# Fitting a nanobody to bleomycin resistance protein

A patch of greasy side chains with charges around it poses two problems at once. A binder has to cover the nonpolar surface closely, and it has to compensate any charged group that it takes out of water. This site on bleomycin resistance protein is such a patch, built mostly from loops.

Target sequence: MATIQFHTVTPILRIFSIPKADEFYLDYLGFTTDWSHRFSPDLPLYRQVSRGGLVLHLSEHHGDGSPGVHVRVTMTGLEAFHAELEGKKYGYLRPGIEEGHAEGAREMAVMDPFGNRITFCEGGES

Starting nanobody: DVQLQASGGGSVQAGGSLRLSCVASQNFGSDTLMGWYRQVPGSQRERVALIIDGETDYAGSVEGRFTISRDNAKNSIYLQMNNLKPEDSAVYYCRALDYGDYWGQGTQVTVSS

Co-folded model of the target and the binder:
Amino acid sequence: MATIQFHTVTPILRIFSIPKADEFYLDYLGFTTDWSHRFSPDLPLYRQVSRGGLVLHLSEHHGDGSPGVHVRVTMTGLEAFHAELEGKKYGYLRPGIEEGHAEGAREMAVMDPFGNRITFCEGGES
Amino acid sequence: DVQLQASGGGSVQAGGSLRLSCVASQNFGSDTLMGWYRQVPGSQRERVALIIDGETDYAGSVEGRFTISRDNAKNSIYLQMNNLKPEDSAVYYCRALDYGDYWGQGTQVTVSS
Repeated sequence: MATIQFHTVTPILRIFSIPKADEFYLDYLGFTTDWSHRFSPDLPLYRQVSRGGLVLHLSEHHGDGSPGVHVRVTMTGLEAFHAELEGKKYGYLRPGIEEGHAEGAREMAVMDPFGNRITFCEGGES
Repeated sequence: DVQLQASGGGSVQAGGSLRLSCVASQNFGSDTLMGWYRQVPGSQRERVALIIDGETDYAGSVEGRFTISRDNAKNSIYLQMNNLKPEDSAVYYCRALDYGDYWGQGTQVTVSS
């Protein structure tokens, strides 16, 4: 009898423009496209992007999500990631590192062009 | 740098209508998220209506009464507000989200019973 084990969660983020999503997730945040899927050339795109252990799905499908989704991601190397983003010449608002709620915790939030927000958190949590 | 100019607010009796306008200083494509938010003193801004790529999203409290629209030729979005209620009184802000997160200065809407 199999034991129930949950392994990971994959957020689905709603997007409205492939070029804008590519710039933000691939060129700015440094994700790679793992696969893309359309049922036909004129139908909505669904794709997986990843970087290290972080996996996201980006969907043009109506109903897969609403703009304004907020995802929190635990990580290590927050200062290095911040420095990487700061070194890039895109016009996005420059994210800052802020103190989190738990002692020693630090956070950095980014917002994509569709209103989705990702908060990268280091320290203070499991 | 993007500037957004909101207008069309005013005072109206409950049940009345107003139309808000927001003009951007430059043209945005249809795939730029634009919308209306509102704020009463002491509260956080709340979403009222969004439009992106022809799709719209409304707060439940205004659905069926408010309609957002976009006119790209005039670099503008609009909010048609019908059947207004006193709880709709607020400062209404327009927003555009692209490379940056841009907000207008707001326009006051006051609905009297």

Residues are numbered sequentially along each chain, not by an antibody scheme. Nothing was tested in a lab: every structure and every effect described here came from computation.

At the start, the binder's L33, I52 and L97 gathered around the target's F114, with I52 also on F16. The binder's D31, T32 and D98 met target K20, while E55 paired with target R14 and Y99 reached target E23. Each round altered the template, meaning the best design so far.

## Round 1: T32V

Binder T32, in CDR1, hydrogen-bonded to target K20. Valine has nearly the same shape but no hydroxyl.

The variant scored above the starting design and became the template. V32 only grazed K20, so the hydrogen bond was evidently dispensable. The contacts do not explain the gain.

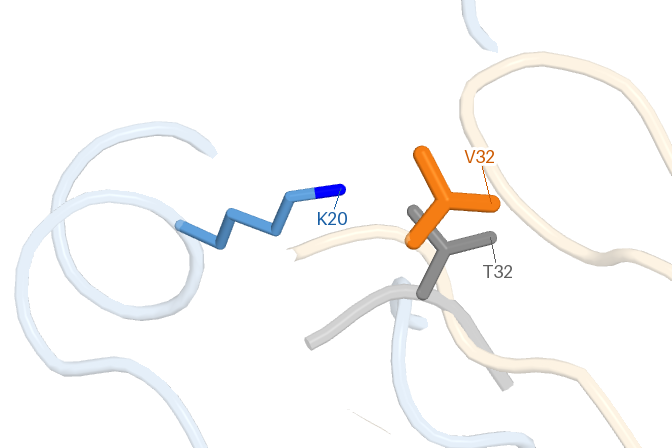
T32V beside target K20, with the old side chain gray, the new one orange and target residues blue, as in all close-ups. In every panel, a dashed line is a polar contact in that particular model; the description keeps to bonds found in a majority of the models.

## Round 2: L50N/D53G/Y99L/D101G

In CDR2, L50 rested on target P67, and D53 had no lasting contact. In CDR3, Y99 hydrogen-bonded to target E23, lay against G91 and Y92, and made a backbone bond to L93. D101 brushed target L93 and M111.

Predicted binding was far weaker, and the template stayed. The variant could not be placed reliably. Losing the leucine's packing and the tyrosine's hydroxyl may have hurt, but the four substitutions cannot be separated.

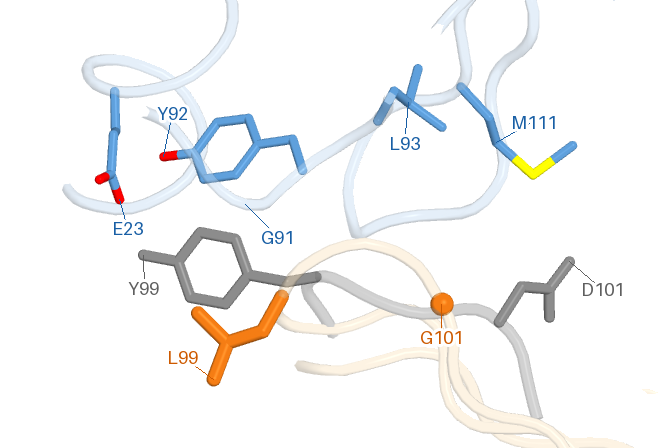
Y99L and D101G with target E23, G91, Y92, L93 and M111.

## Round 3: R95Y/D101K

Both CDR3 residues were marginal to the interface: R95 skimmed target M111, and D101 skimmed L93 and M111.

This pair scored far below the template and gave no trustworthy pose. Such light contacts hardly account for that. Removing one charge and reversing another may have disturbed the loop itself.

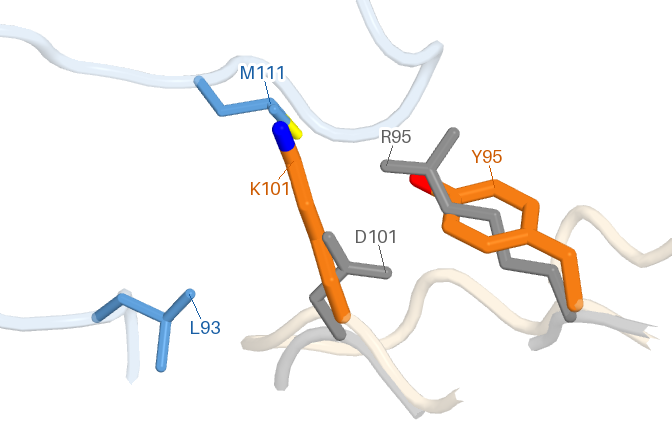
D101K and R95Y laid onto the template's pose, near target L93 and M111.

## Round 4: I52Y/E55T

In CDR2, I52 packed against target F16 and F114. E55, no longer paired with target R14 in this template, only grazed F16.

Predicted binding was stronger, and both substitutions were kept. Y52 lay across target F16, S17 and K20 and hydrogen-bonded to S17. T55 now packed on F16, as did the unchanged L33. Better coverage of that phenylalanine is a plausible cause, though neither substitution was tried alone.

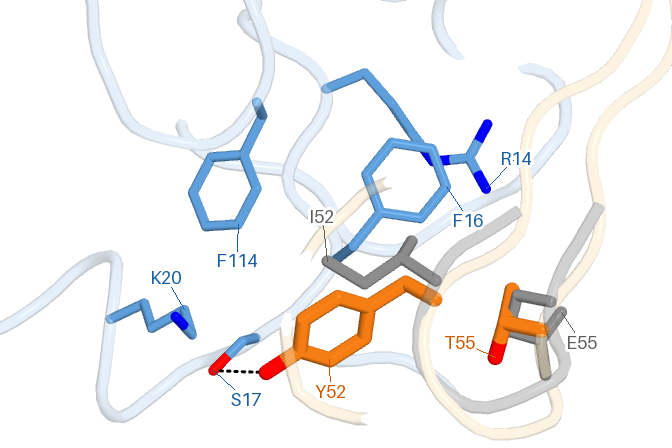
I52Y and E55T with target R14, F16, S17, K20 and F114.

## Round 5: Y99G

Glycine removed the CDR3 side chain that hydrogen-bonded to target E23 and covered G91 and Y92.

The variant scored below the template and was dropped. Only the backbone bond to target L93 survived at this position, and neighboring D98 lost its salt bridge to target K20. The side chain probably both supplied contacts and steadied the loop, which glycine would leave more flexible.

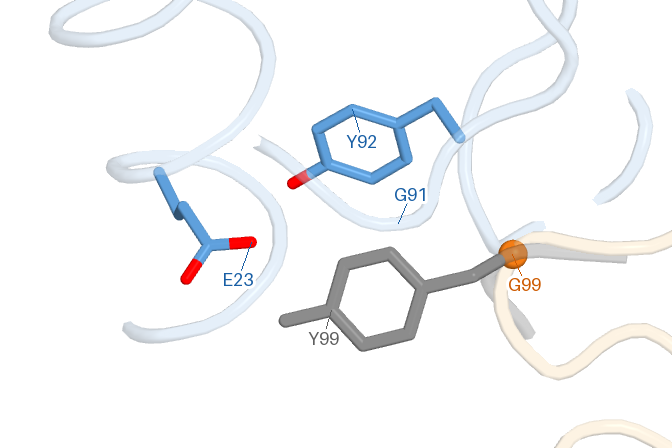
Y99G with target E23, G91 and Y92.

## Round 6: D57R/R95Y/D98S/Y99A

CDR2's D57 formed a salt bridge with target R14 and packed on F16 and P67. In CDR3, R95 brushed target M111, D98 paired with K20, and Y99 held E23, G91 and Y92.

The set scored far below the template, with no dependable pose, and was discarded. It removed the acidic partners of R14 and K20 and put a positive charge where R14's partner had been. Any of these, or the loss of R95 or Y99, could have contributed.

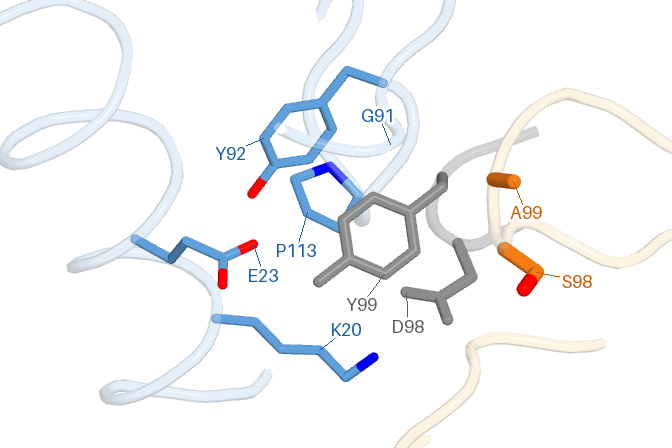
Y99A and D98S laid onto the template's pose, with target K20, E23, G91, Y92 and P113.

## Round 7: L50I

L50, in CDR2, sat against target P67. Isoleucine is its isomer, branching one carbon closer to the backbone.

Predicted binding became far weaker, so leucine stayed. I50 still touched P67 and added F16, so lost contacts do not explain the drop. The earlier branch may have fitted poorly among its neighbors: equal size and hydrophobicity do not make residues interchangeable.

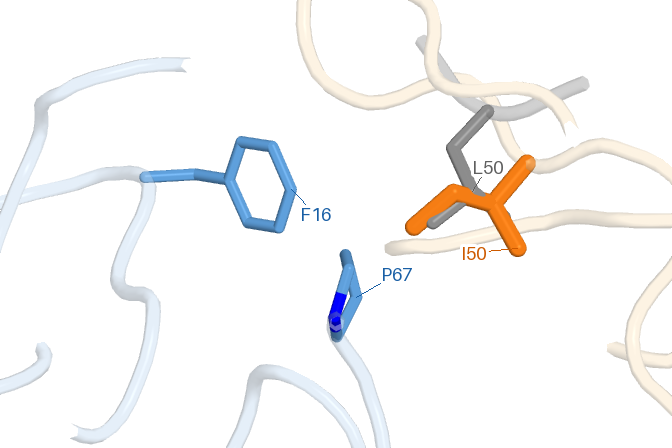
L50I with target F16 and P67.

## Round 8: T55I/D57S

T55 packed on target F16. D57, also in CDR2, touched F16 and P67 while pairing with R14.

The variant scored far below the template, which was retained, and its position on the target was uncertain. Serine cannot balance an arginine's charge, making the lost salt bridge a natural suspect. The bulkier I55 may also have played a part.

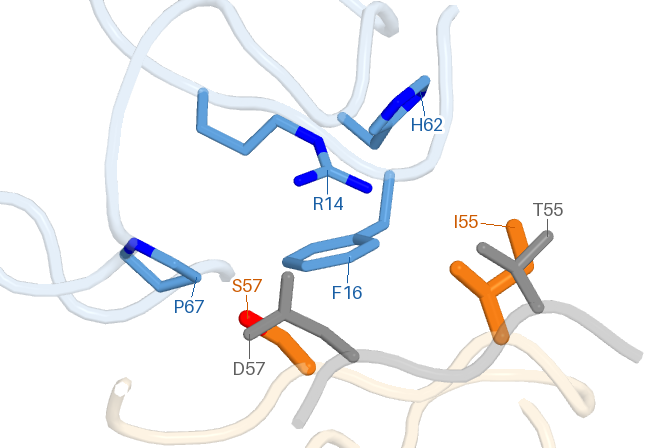
D57S and T55I with target R14, F16, H62 and P67.

## Round 9: L33M/G54D/L97I/Y99K

CDR1's L33 lay on target F16 and F114, while CDR2's G54 had no consistent contact. In CDR3, L97 packed on target M111, P113 and F114, and Y99 engaged E23 and the G91–L93 loop.

Together they scored above the template, and all four were carried forward. K99 formed a salt bridge with E23, hydrogen-bonded to the backbone of target Y90, packed along Y90, G91 and Y92, and kept the backbone bond to L93. Lysine suits this spot, since its carbon chain can lie along a loop while its tip meets an acid.

M33 kept both phenylalanine contacts, I97 covered P113, F114 and G115, and D54 stayed clear of the target. Elsewhere, D57 gained a hydrogen bond to target S66 and D101 settled on M111, while Y52 lost its bond to S17. K99 offers an appealing explanation, but the credit belongs to the set.

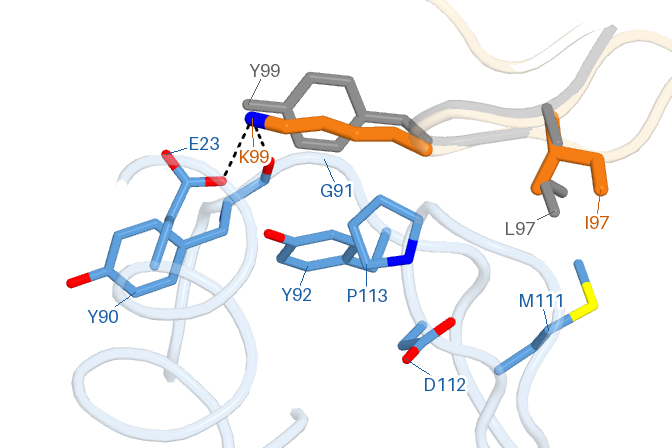
Y99K and L97I with target E23, Y90, G91, Y92, M111, D112 and P113.

## Round 10: M33L/K99S

This round returned leucine to the CDR1 position touching target F16 and F114. It also shortened K99, the partner of target E23 and Y90.

Predicted binding was weaker, and the template stood. L33 touched the same two rings, whereas S99 kept only G91 and Y92, losing the salt bridge and the bonds to Y90 and L93. That points toward position 99, although position 33 changed too and contacts around target S66 shifted.

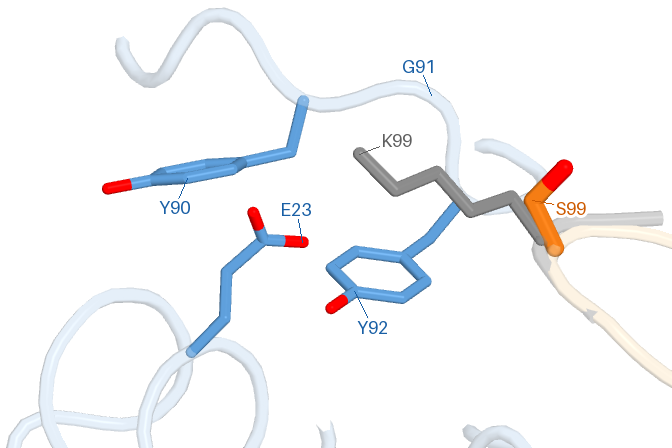
K99S with target E23, Y90, G91 and Y92.

## Round 11: L50W

A large tryptophan replaced the CDR2 leucine resting on target P67.

The variant scored far below the template and was not kept. W50 touched F16 as well as P67, and M33, Y52 and I97 picked up contacts. However, framework residue R47 lost its hydrogen bond and packing with target S66, and Y52 left S17. Taken with L50I, this suggests a space shaped for leucine, where extra contacts do not make up for a poorer fit.

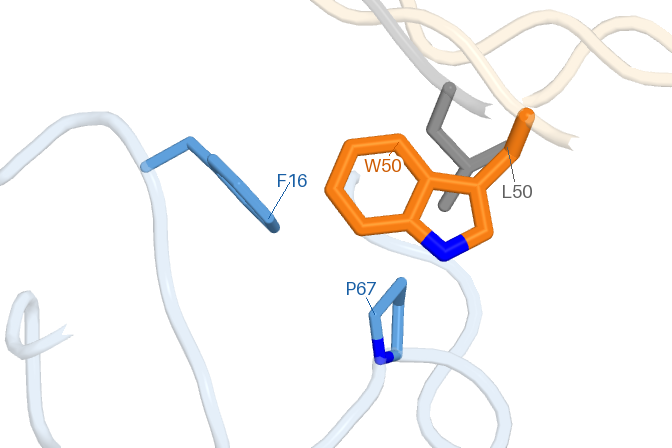
L50W with target F16 and P67.

## Round 12: T55M/I97N

CDR2's T55 lay against target F16, and CDR3's I97 covered target P113, F114 and G115.

Predicted binding was weaker than the template's, so neither was adopted. M55 still packed on F16. N97 traded its packing for hydrogen bonds to the backbone of target D112 and P113. An amide pays to shed water and covers a greasy surface poorly, so this was probably a bad exchange, though M55 may share the blame.

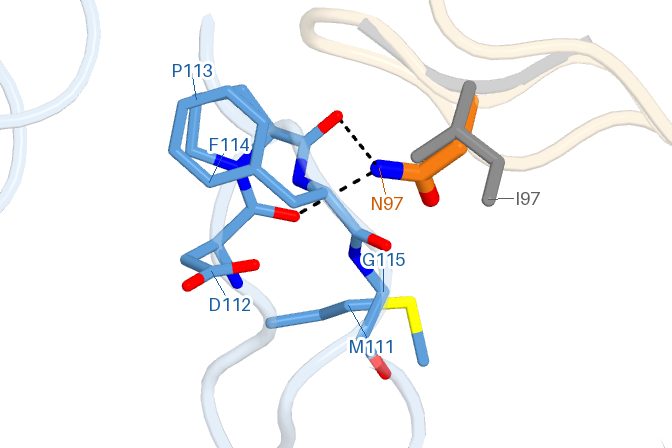
I97N with target M111, D112, P113, F114 and G115.

## Round 13: D57S/R95F/D98T/G100S

CDR2's D57 bonded to target R14 and S66. In CDR3, D98 paired with target K20, R95 grazed M111, and G100 grazed L93.

The combination scored far below the template and was set aside, with no convincing pose. As in round 6, both aspartates and R95 were replaced together. Stranding the target's two positive charges is a reasonable explanation, but a distorted CDR3 is also possible.

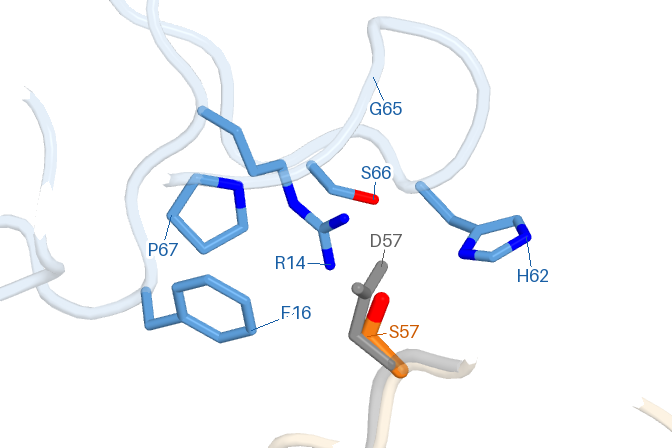
D57S laid onto the template's pose, with target R14, F16, H62, G65, S66 and P67.

## Round 14: D101S

D101, in CDR3, packed against target M111 without forming a salt bridge to the target.

Serine scored below the template, and aspartate remained. S101 still touched M111, and the one contact lost was R47's packing on target S66. The cause is unclear, though the aspartate may help organize CDR3.

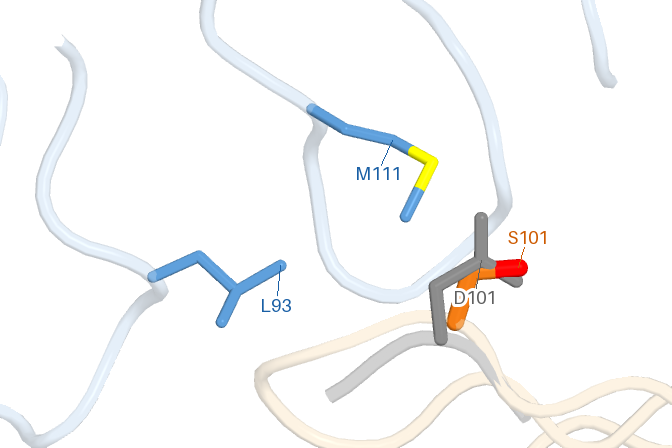
D101S with target L93 and M111.

## Round 15: M33A

Alanine cut the CDR1 side chain spanning target F16 and F114 down to a methyl group.

Predicted binding was far weaker, and methionine was retained. A33 reached neither ring and only brushed target P113. Since this substitution came alone, it is good evidence that the position needs nonpolar bulk, probably to fill the space beside the two rings.

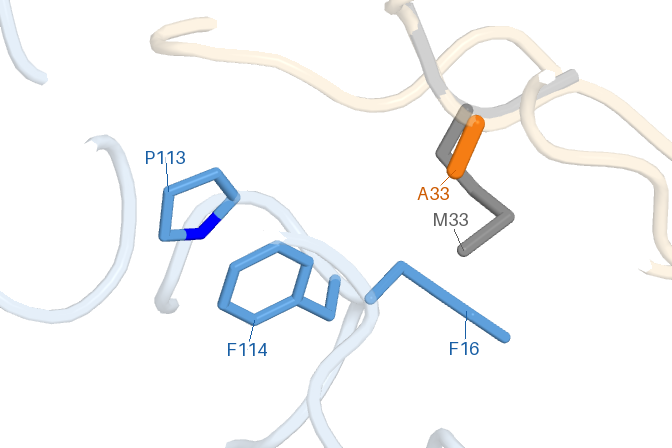
M33A with target F16, P113 and F114.

## Round 16: D57Q/D98W

D57 in CDR2 paired with target R14 and hydrogen-bonded to S66. D98 in CDR3 paired with target K20.

The variant scored far below the template and was rejected. It docked differently, with Q57 on target M111 and bonded to the backbone of G115, and W98 just reaching F16. The two salt bridges may have helped set the binder's orientation, although tryptophan's bulk could also have forced the move.

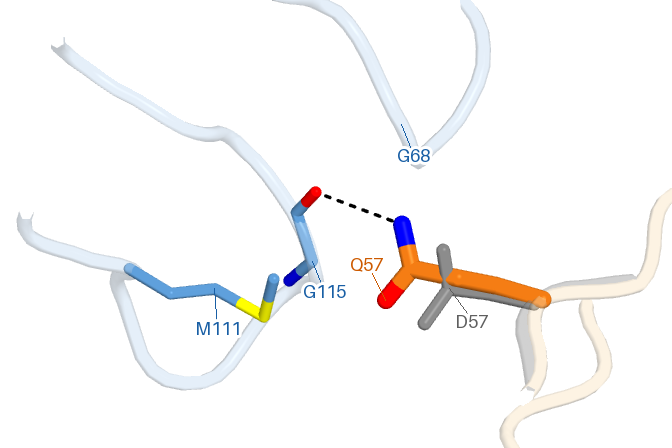
D57Q with target G68, M111 and G115, the old binder laid onto the new pose.

## What this target wants

The best design overall came from round 9 and carried T32V/L33M/I52Y/G54D/E55T/L97I/Y99K. It scored far above the start, and its predicted interface was moderately confident.

Final nanobody: DVQLQASGGGSVQAGGSLRLSCVASQNFGSDVMMGWYRQVPGSQRERVALIYDDTTDYAGSVEGRFTISRDNAKNSIYLQMNNLKPEDSAVYYCRAIDKGDYWGQGTQVTVSS

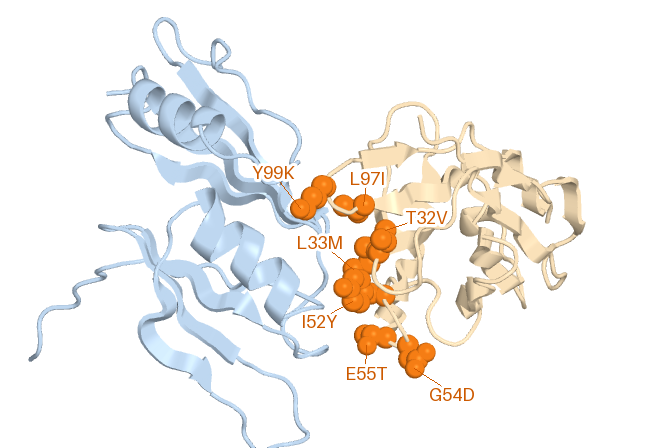
The final complex, with the target pale blue, the binder pale orange and side chains that differ from the start as orange spheres.

The predictions favor close, largely nonpolar packing on target F16, P67, P113 and F114. Binder position 33 needs a sizable hydrophobic side chain such as methionine, and position 50 prefers leucine. Y52, T55 and I97 complete the cover, though each arrived with other substitutions.

Around that core, the predictions favor complementary charges: D57 for target R14, D98 for target K20, and K99 for target E23, with a chain long enough to lie along the Y90–L93 loop. The evidence for D57 and D98 comes only from combined substitutions. D101 is worth keeping, as perhaps is R95, while position 32 does better with valine than threonine.

The predictions argue against alanine at 33, isoleucine or tryptophan at 50, glycine at 99 and serine at 101. Less directly, they disfavor a short polar residue at 97 or 99 and the loss of the acids facing R14 and K20.